Designing a minibinder against a radical SAM core domain-containing protein

Target, a radical SAM core domain-containing protein: MAQSIRIKNILNKTKRRDPWFLDDYTINPYSGCSFRCLYCYVKGSKYGLNVEDKLSIKENAVEILDKQLSNLAKKNRHGIIVLSSATDPYLQLEKERGLTRELLKIILKYKFPVHILTKSDLILRDLDLLSEIEKTQFFQ

Starting binder, 88 residues: MELSLALPGGRGPAKLRIEDDDGEVVKLRYRNNPEELREFIRKLEELLERYRRKLARAESDDAREMARTRVRFLERFIEFLREILRRQ

The two are predicted to dock like this:
């Protein structure tokens, strides 16, 4: 069972900008699993018991992101947000929790550019939001 | 299969990168050039056909489910890109 935690900040400046994508900020709604690990994409791994027990969920991330992006938008600091830099935002747990989808709604609300990295087909669920984000970028 | 999708606003071109299960990479730097997007879609259609053949030839439940997932993803993502293309 994944552990819910509360955090002060969800959006962080990138430590080292990727030279191809040039991300400015990172958001990691989930933690405890790397992009190289396959166990968090399946329920009940045959190689390990309860991989979800190692995962953390930042339960207040939506509230905190809304505050952080509001402040940045007032300053006209619309940098590129990567979702996510450490743990895939579309792990199996996201099907139930919907945290990544709610974070995308906040990103759209404040019209921030976004970069998504995933190995999961669950991103298809959110193509409606990504289409709207893409449309907003044409008007800028 | 790994997807990177960057929608950078006015901060540069949109960037798309797909790496298949064999490590083959297809990339696009898109700044509203429809021909480049059409070419990227064509490459994804070729990848889709490769996974369709894998699905037809699958001999285990695991191989079949993997191939089905890749086919579903590519069909839906290609349609998403075609919708973008139609708005150009």
């Amino acid at each position: 069972m994944a552990q819910s935690i509360r955090i002060k900040n969800i959006l962080n400046k990138t430590k080292r900008r990727d030279p191809w994508f040039l991300d400015d900020y990172t958001i990691n709604p989930y933690s405890g699993c790397s992009f190289r690990c396959l166990y968090c994409y399946v329920k009940g791994s045959k190689y390990g018991l309860n991989v979800e027990d190692k995962l953390s969920i930042k339960e207040n991330a939506v509230e905190i992101l809304d505050k952080q992006l509001s402040n940045l938008a007032k300053k006209n600091r619309h940098g590129i947000i990567v979702l996510s830099s450490a743990t895939d935002p579309y792990l199996q747990l996201e099907k139930e929790r919907g945290l990544t989808r709610e974070l995308l709604k906040i990103i759209l609300k404040y019209k921030f550019p976004v970069h998504i990295l995933t190995k999961s087909d669950l991103i298809l669920r959110d193509l409606d939001l990504l289409s709207e984000i893409e449309k907003t970028q044409f008007f800028q | 299969m790994e997807l990177s999708l960057a929608l950078p606003g006015g901060r540069g071109p949109a960037k798309l990168r797909i790496e298949d299960d064999d490590g083959e990479v297809v990339k696009l730097r898109y700044r509203n050039n429809p021909e480049e997007l059409r070419e990227f879609i064509r490459k994804l259609e070729e990848l889709l056909e490769r996974y369709r053949r894998k699905l037809a030839r699958a001999e285990s439940d695991d191989a079949r489910e993997m191939a089905r997932t890749r086919v579903r993803f590519l069909e839906r993502f290609i349609e998403f890109l075609r919708e973008i293309l139609r708005r150009q």

The binder's first strand pairs with target strand V114–T118 through the backbones of binder L3, L5 and L7. Its second and third strands meet the target loop carrying W20 and F21, while its second helix lies along target D121, L124, L127 and E134. All structures and binding outcomes here are computed; none is measured.

Each step applies its substitutions to the best binder design so far.

1. Is S4A/A6P favourable for binding? Result: No, it is predicted to be highly unfavourable. Both original first-strand residues rest against target F21 and H115, whereas the variant cannot be placed reliably. Proline lacks a backbone NH and may distort the pairing strand, though its effect is not separated from S4A.

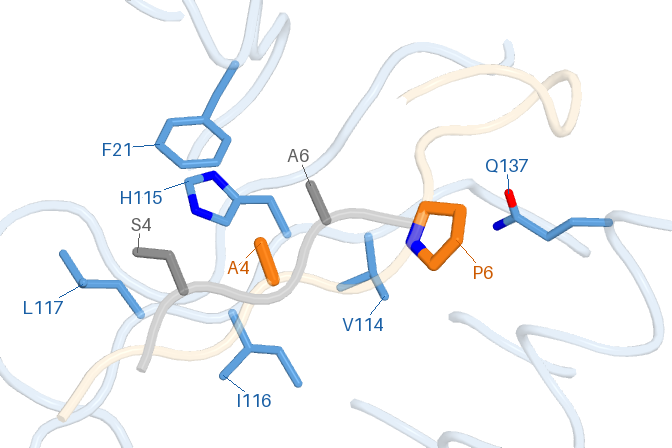
S4A/A6P overlaid on the earlier pose near target F21 and H115, with old side chains gray, new ones orange and target residues blue. The close-ups each come from a single predicted structure, whose polar contacts are dashed; only those that persist from model to model count as bonds in the text.

2. True or false: M1N/L5Q and the best design so far bind about equally? Result: False; predicted binding is far worse. Binder M1 only grazes the target, but L5 shares a backbone hydrogen bond with target I116. No dependable pose emerges for the variant, perhaps because polar glutamine suits this hydrophobic neighbourhood poorly.

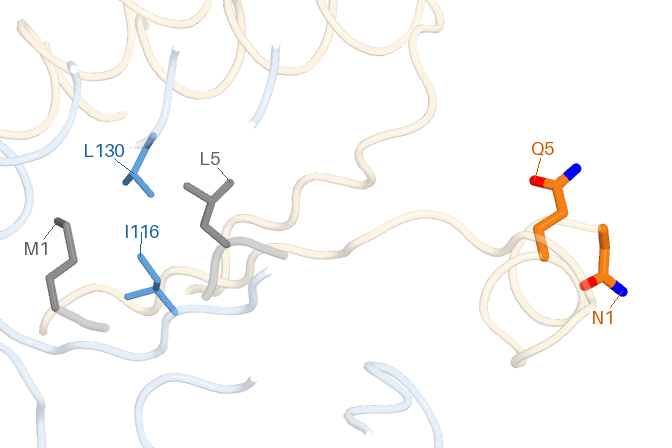
M1N/L5Q overlaid on the earlier pose, with target I116 and L130.

3. What is the verdict on R76E/E83D? Result: Neutral, by prediction. In the binder's second helix, residue 76 leans on target L124 with either charge, and residue 83 has no lasting contact before or after. The starting design stays.

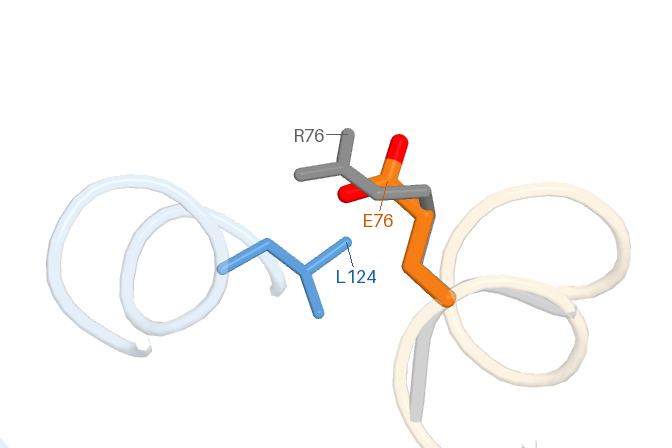
R76E beside target L124.

4. How does S4V/R87D rank against the best design so far? Result: Far below it in predicted binding. Binder V4 keeps target F21 but trades target H115 for L117. On the helix, D87 loses arginine's salt bridge to target E134, and binder A6 and R29 also lose packing. An acid facing an acid, a bulkier strand residue, or both could be responsible.

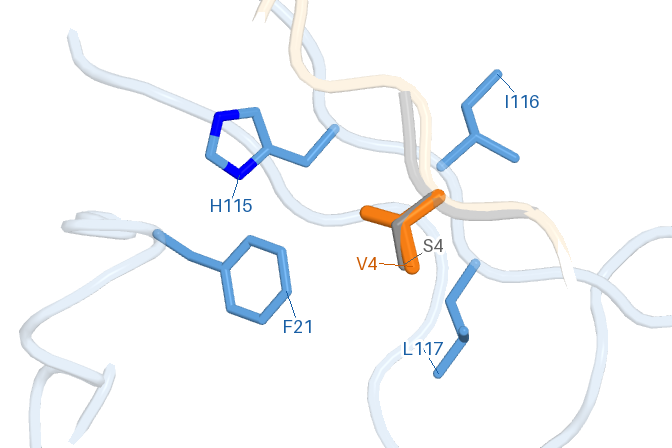
S4V with target F21, H115 and L117.

5. What happens to affinity with L5A/G9D? Result: Predicted affinity falls sharply. Binder A5 retains the backbone bond to target I116, and loop residue D9 settles against target P113, but binder L7 loses its packing against target V114. Backbone pairing may need support from leucine's side chain, although replacing the flexible glycine could also hurt.

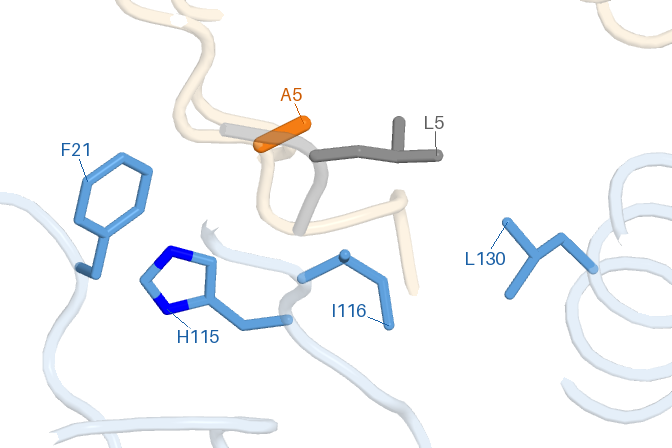
L5A with target I116 and L130.

6. Is A6Q/R76E a favourable change? Result: Yes, predicted binding improves, and both substitutions are carried forward. Binder Q6 keeps alanine's contacts with target F21 and H115, reaches target I80, and hydrogen-bonds to target D23 and the F21 backbone. Binder residue 76 still rests on target L124. The new bonds offer a plausible explanation, though A6Q is not tested alone.

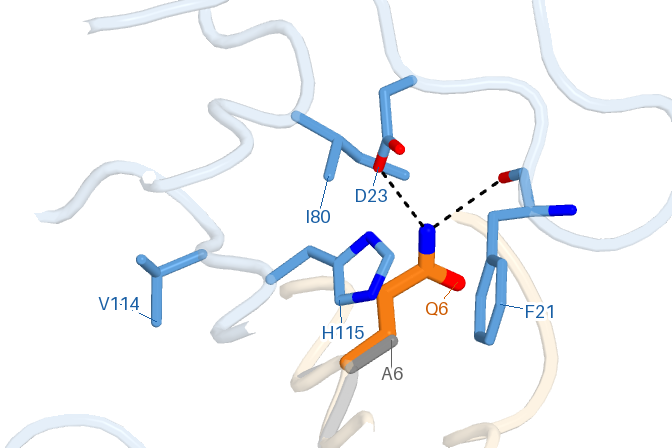
A6Q among target F21, D23, I80 and H115.

7. True or false: A14I/R29E binds about as well as the best design so far? Result: False; it is predicted to bind better, and both substitutions are kept. On the second strand, I14 brushes target E134, where alanine has no steady contact. On the third, E29 touches target W20 more lightly than arginine does. Binder S4 gains packing and a hydrogen bond with target H115, while binder G9 loses a bond to target Q137. The benefit may be indirect.

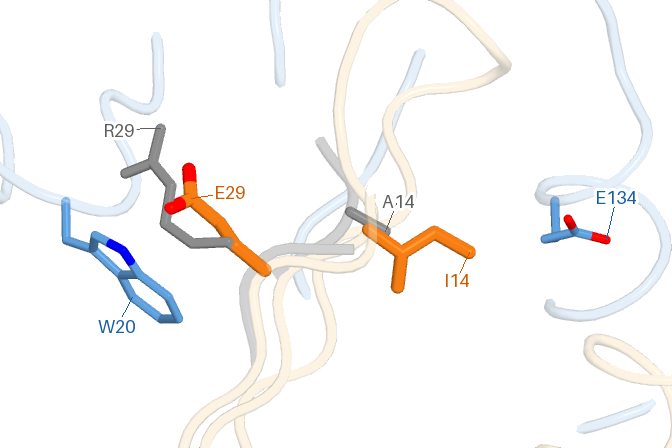
A14I/R29E with target W20 and E134.

8. What is the verdict on L16I/F80W? Result: Beneficial in the model, so both are carried forward. Second-strand residue 16 skims target W20 either way. Helix residue W80 preserves phenylalanine's packing against target L127 and L130 and now hydrogen-bonds to target S131. A large ring bearing an NH seems suited to this hydrophobic patch with its polar rim, though L16I may contribute.

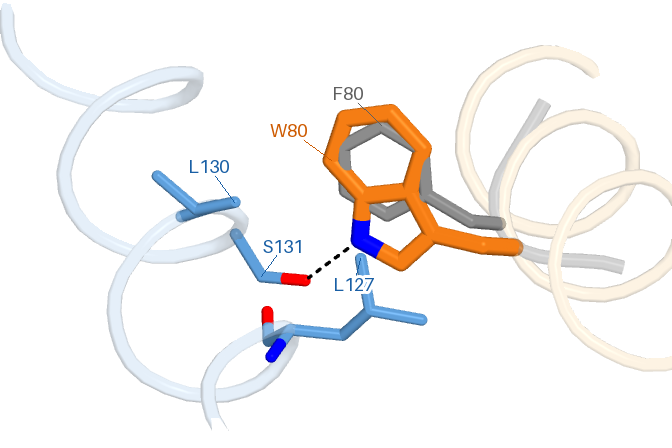
F80W with target L127, L130 and S131.

9. Where does K27M/E76I rank against the best design so far? Result: Level in predicted binding, and it is not adopted. Third-strand residue 27 still lies against target W20, and helix residue 76 against target L124. The carbon stems of lysine and glutamate may already provide enough packing.

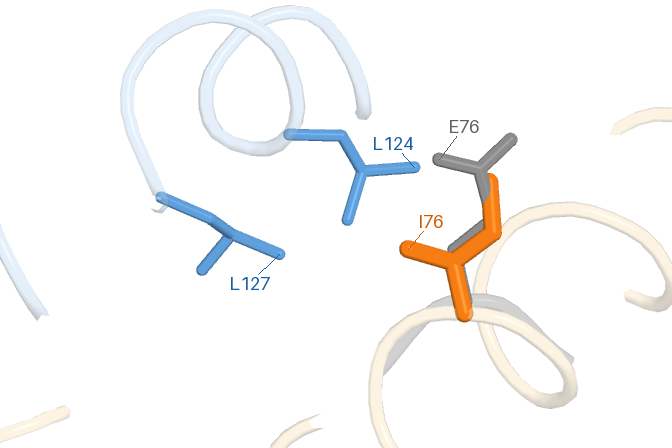
E76I beside target L124 and L127.

10. How does affinity respond to R11N/E76Y? Result: Predicted affinity holds steady, and neither substitution is kept. Loop residue N11 gives up arginine's hydrogen bond to the target H78 backbone and its contact with target F138, suggesting that these are dispensable. Binder Y76, like glutamate, meets target L124.

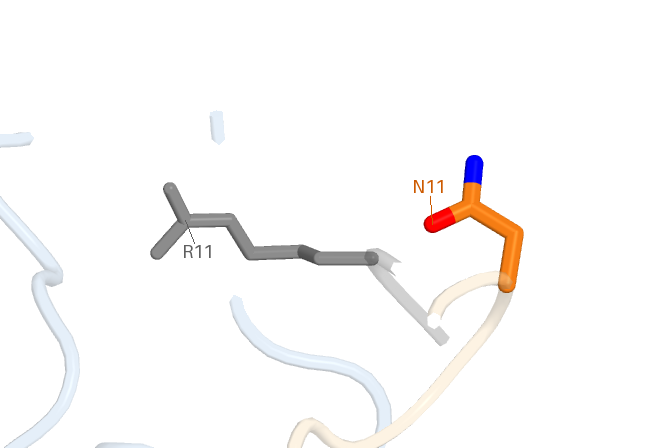
R11N with the old binder overlaid on the new pose and no target residue near enough to draw.

11. Is T69R/F73M favourable for binding? Result: It is predicted to be neutral and is set aside. On the second helix, R69 turns a packing contact with target D121 into a salt bridge, while M73 keeps target D121 but loses L124. Binder R11 gains a bond to the target K111 backbone. The gains and loss may cancel, or each may matter little.

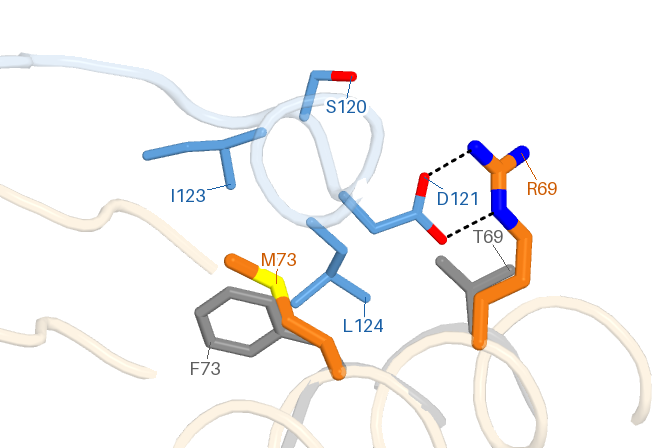
T69R/F73M near target D121 and L124.

12. True or false: K15P/W80F and the best design so far bind about equally? Result: False; modelled binding is far worse. Second-strand P15 still contacts target W20 and F21 but loses lysine's hydrogen bond to the W20 backbone, and binder F80 loses the bond to target S131. Binder E2 and S4 shed packing too, so proline may be unsettling the sheet.

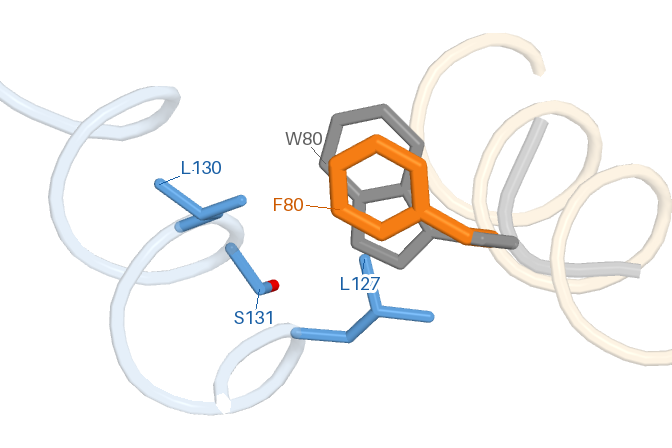
W80F with target L127, L130 and S131.

13. What is the verdict on L5Y/K15E? Result: Strongly detrimental, by prediction. Binder L5 pairs with target I116 and binder K15 holds the target W20 loop, but the variant has no trustworthy pose. Tyrosine may crowd the strand junction, and glutamate cannot donate lysine's hydrogen bond; either could explain the drop.

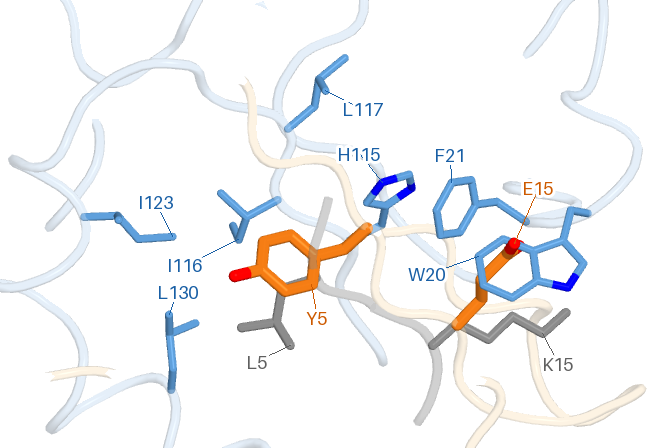
L5Y/K15E overlaid on the earlier pose, near target W20, F21, I116 and L130.

14. How does L3W/F77Y rank against the best design so far? Result: Below it in computed binding. Binder W3 keeps the backbone bond to target T118, but its packing moves from target I123 to T118 and K119. Binder S4 loses packing against target H115, while helix residue 77 grazes target L124 as before. Tryptophan may be too large for leucine's place.

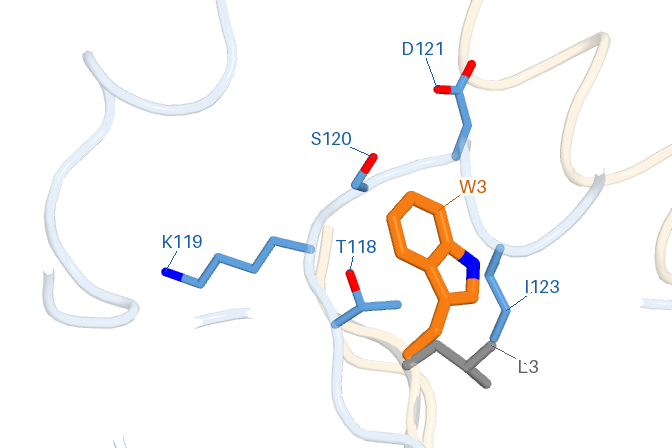
L3W with target T118, K119 and I123.

15. What happens to affinity with R11G/E76R? Result: It is expected to hold steady, and the pair is not adopted. Binder G11 loses the contacts with target H78 and F138 and merely brushes target Q137. Binder R76 still rests on target L124. Both positions again appear tolerant.

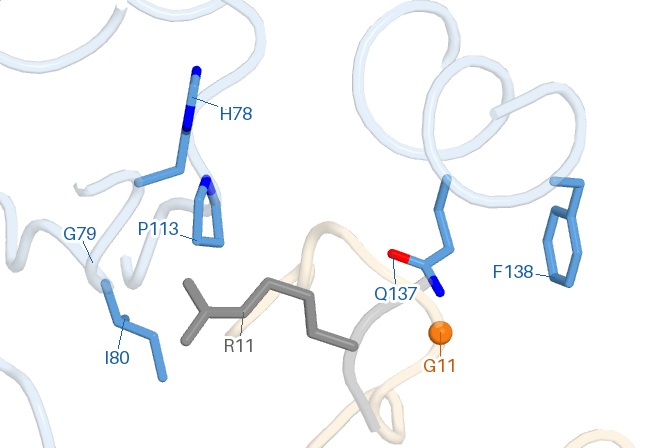
R11G near target H78, Q137 and F138.

16. Is Q6G/W80F a favourable change? Result: No, predicted binding is worse. Binder G6 loses glutamine's hydrogen bonds to target F21 and D23 and most of its packing, binder F80 loses the bond to target S131, and binder S4 lets go of target H115. The missing polar contacts probably matter, but the cost cannot be divided between the substitutions.

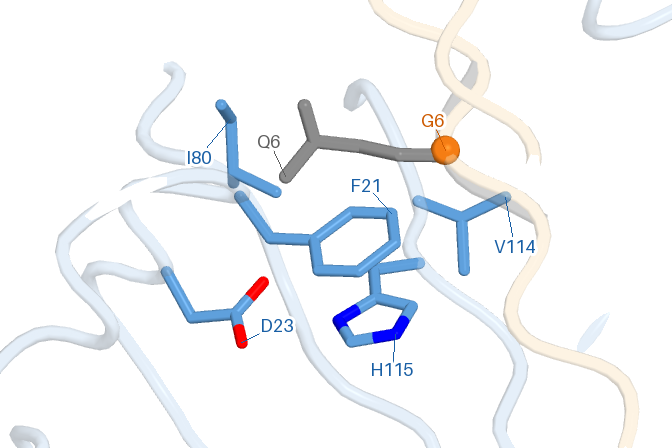
Q6G among target F21, D23, I80 and H115.

The overall best design comes from step 8, carries A6Q/A14I/L16I/R29E/R76E/F80W, and is predicted to bind far better than the start.

Final sequence: MELSLQLPGGRGPIKIRIEDDDGEVVKLEYRNNPEELREFIRKLEELLERYRRKLARAESDDAREMARTRVRFLEEFIEWLREILRRQ

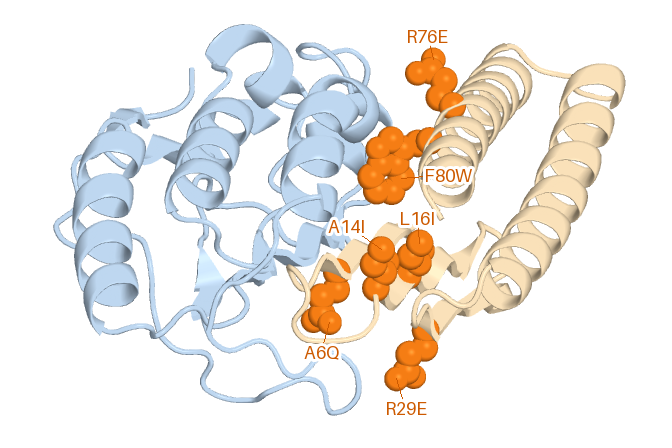
The final complex, with the target pale blue, the binder pale orange and side chains that differ from the start as orange spheres.

The predictions favour a binder that pairs its first strand with target V114–T118 through L3, L5 and L7. They prefer leucine at binder positions 3 and 5, a small polar serine at 4 facing target H115, and glutamine at 6 to hydrogen-bond with target F21 and D23. Around this strand, the favoured design uses K15 to bond with the target W20 backbone, W80 to cover target L127 and L130 while bonding to S131, and positive R87 opposite target E134. Binder positions 11 and 76 accept varied side chains.

Because substitutions come in pairs, these individual preferences remain inferences. The predictions argue against proline in the contacting strands, tryptophan at binder position 3, a smaller, polar or aromatic replacement at 5, glycine at 6, and acidic residues at 15 or 87.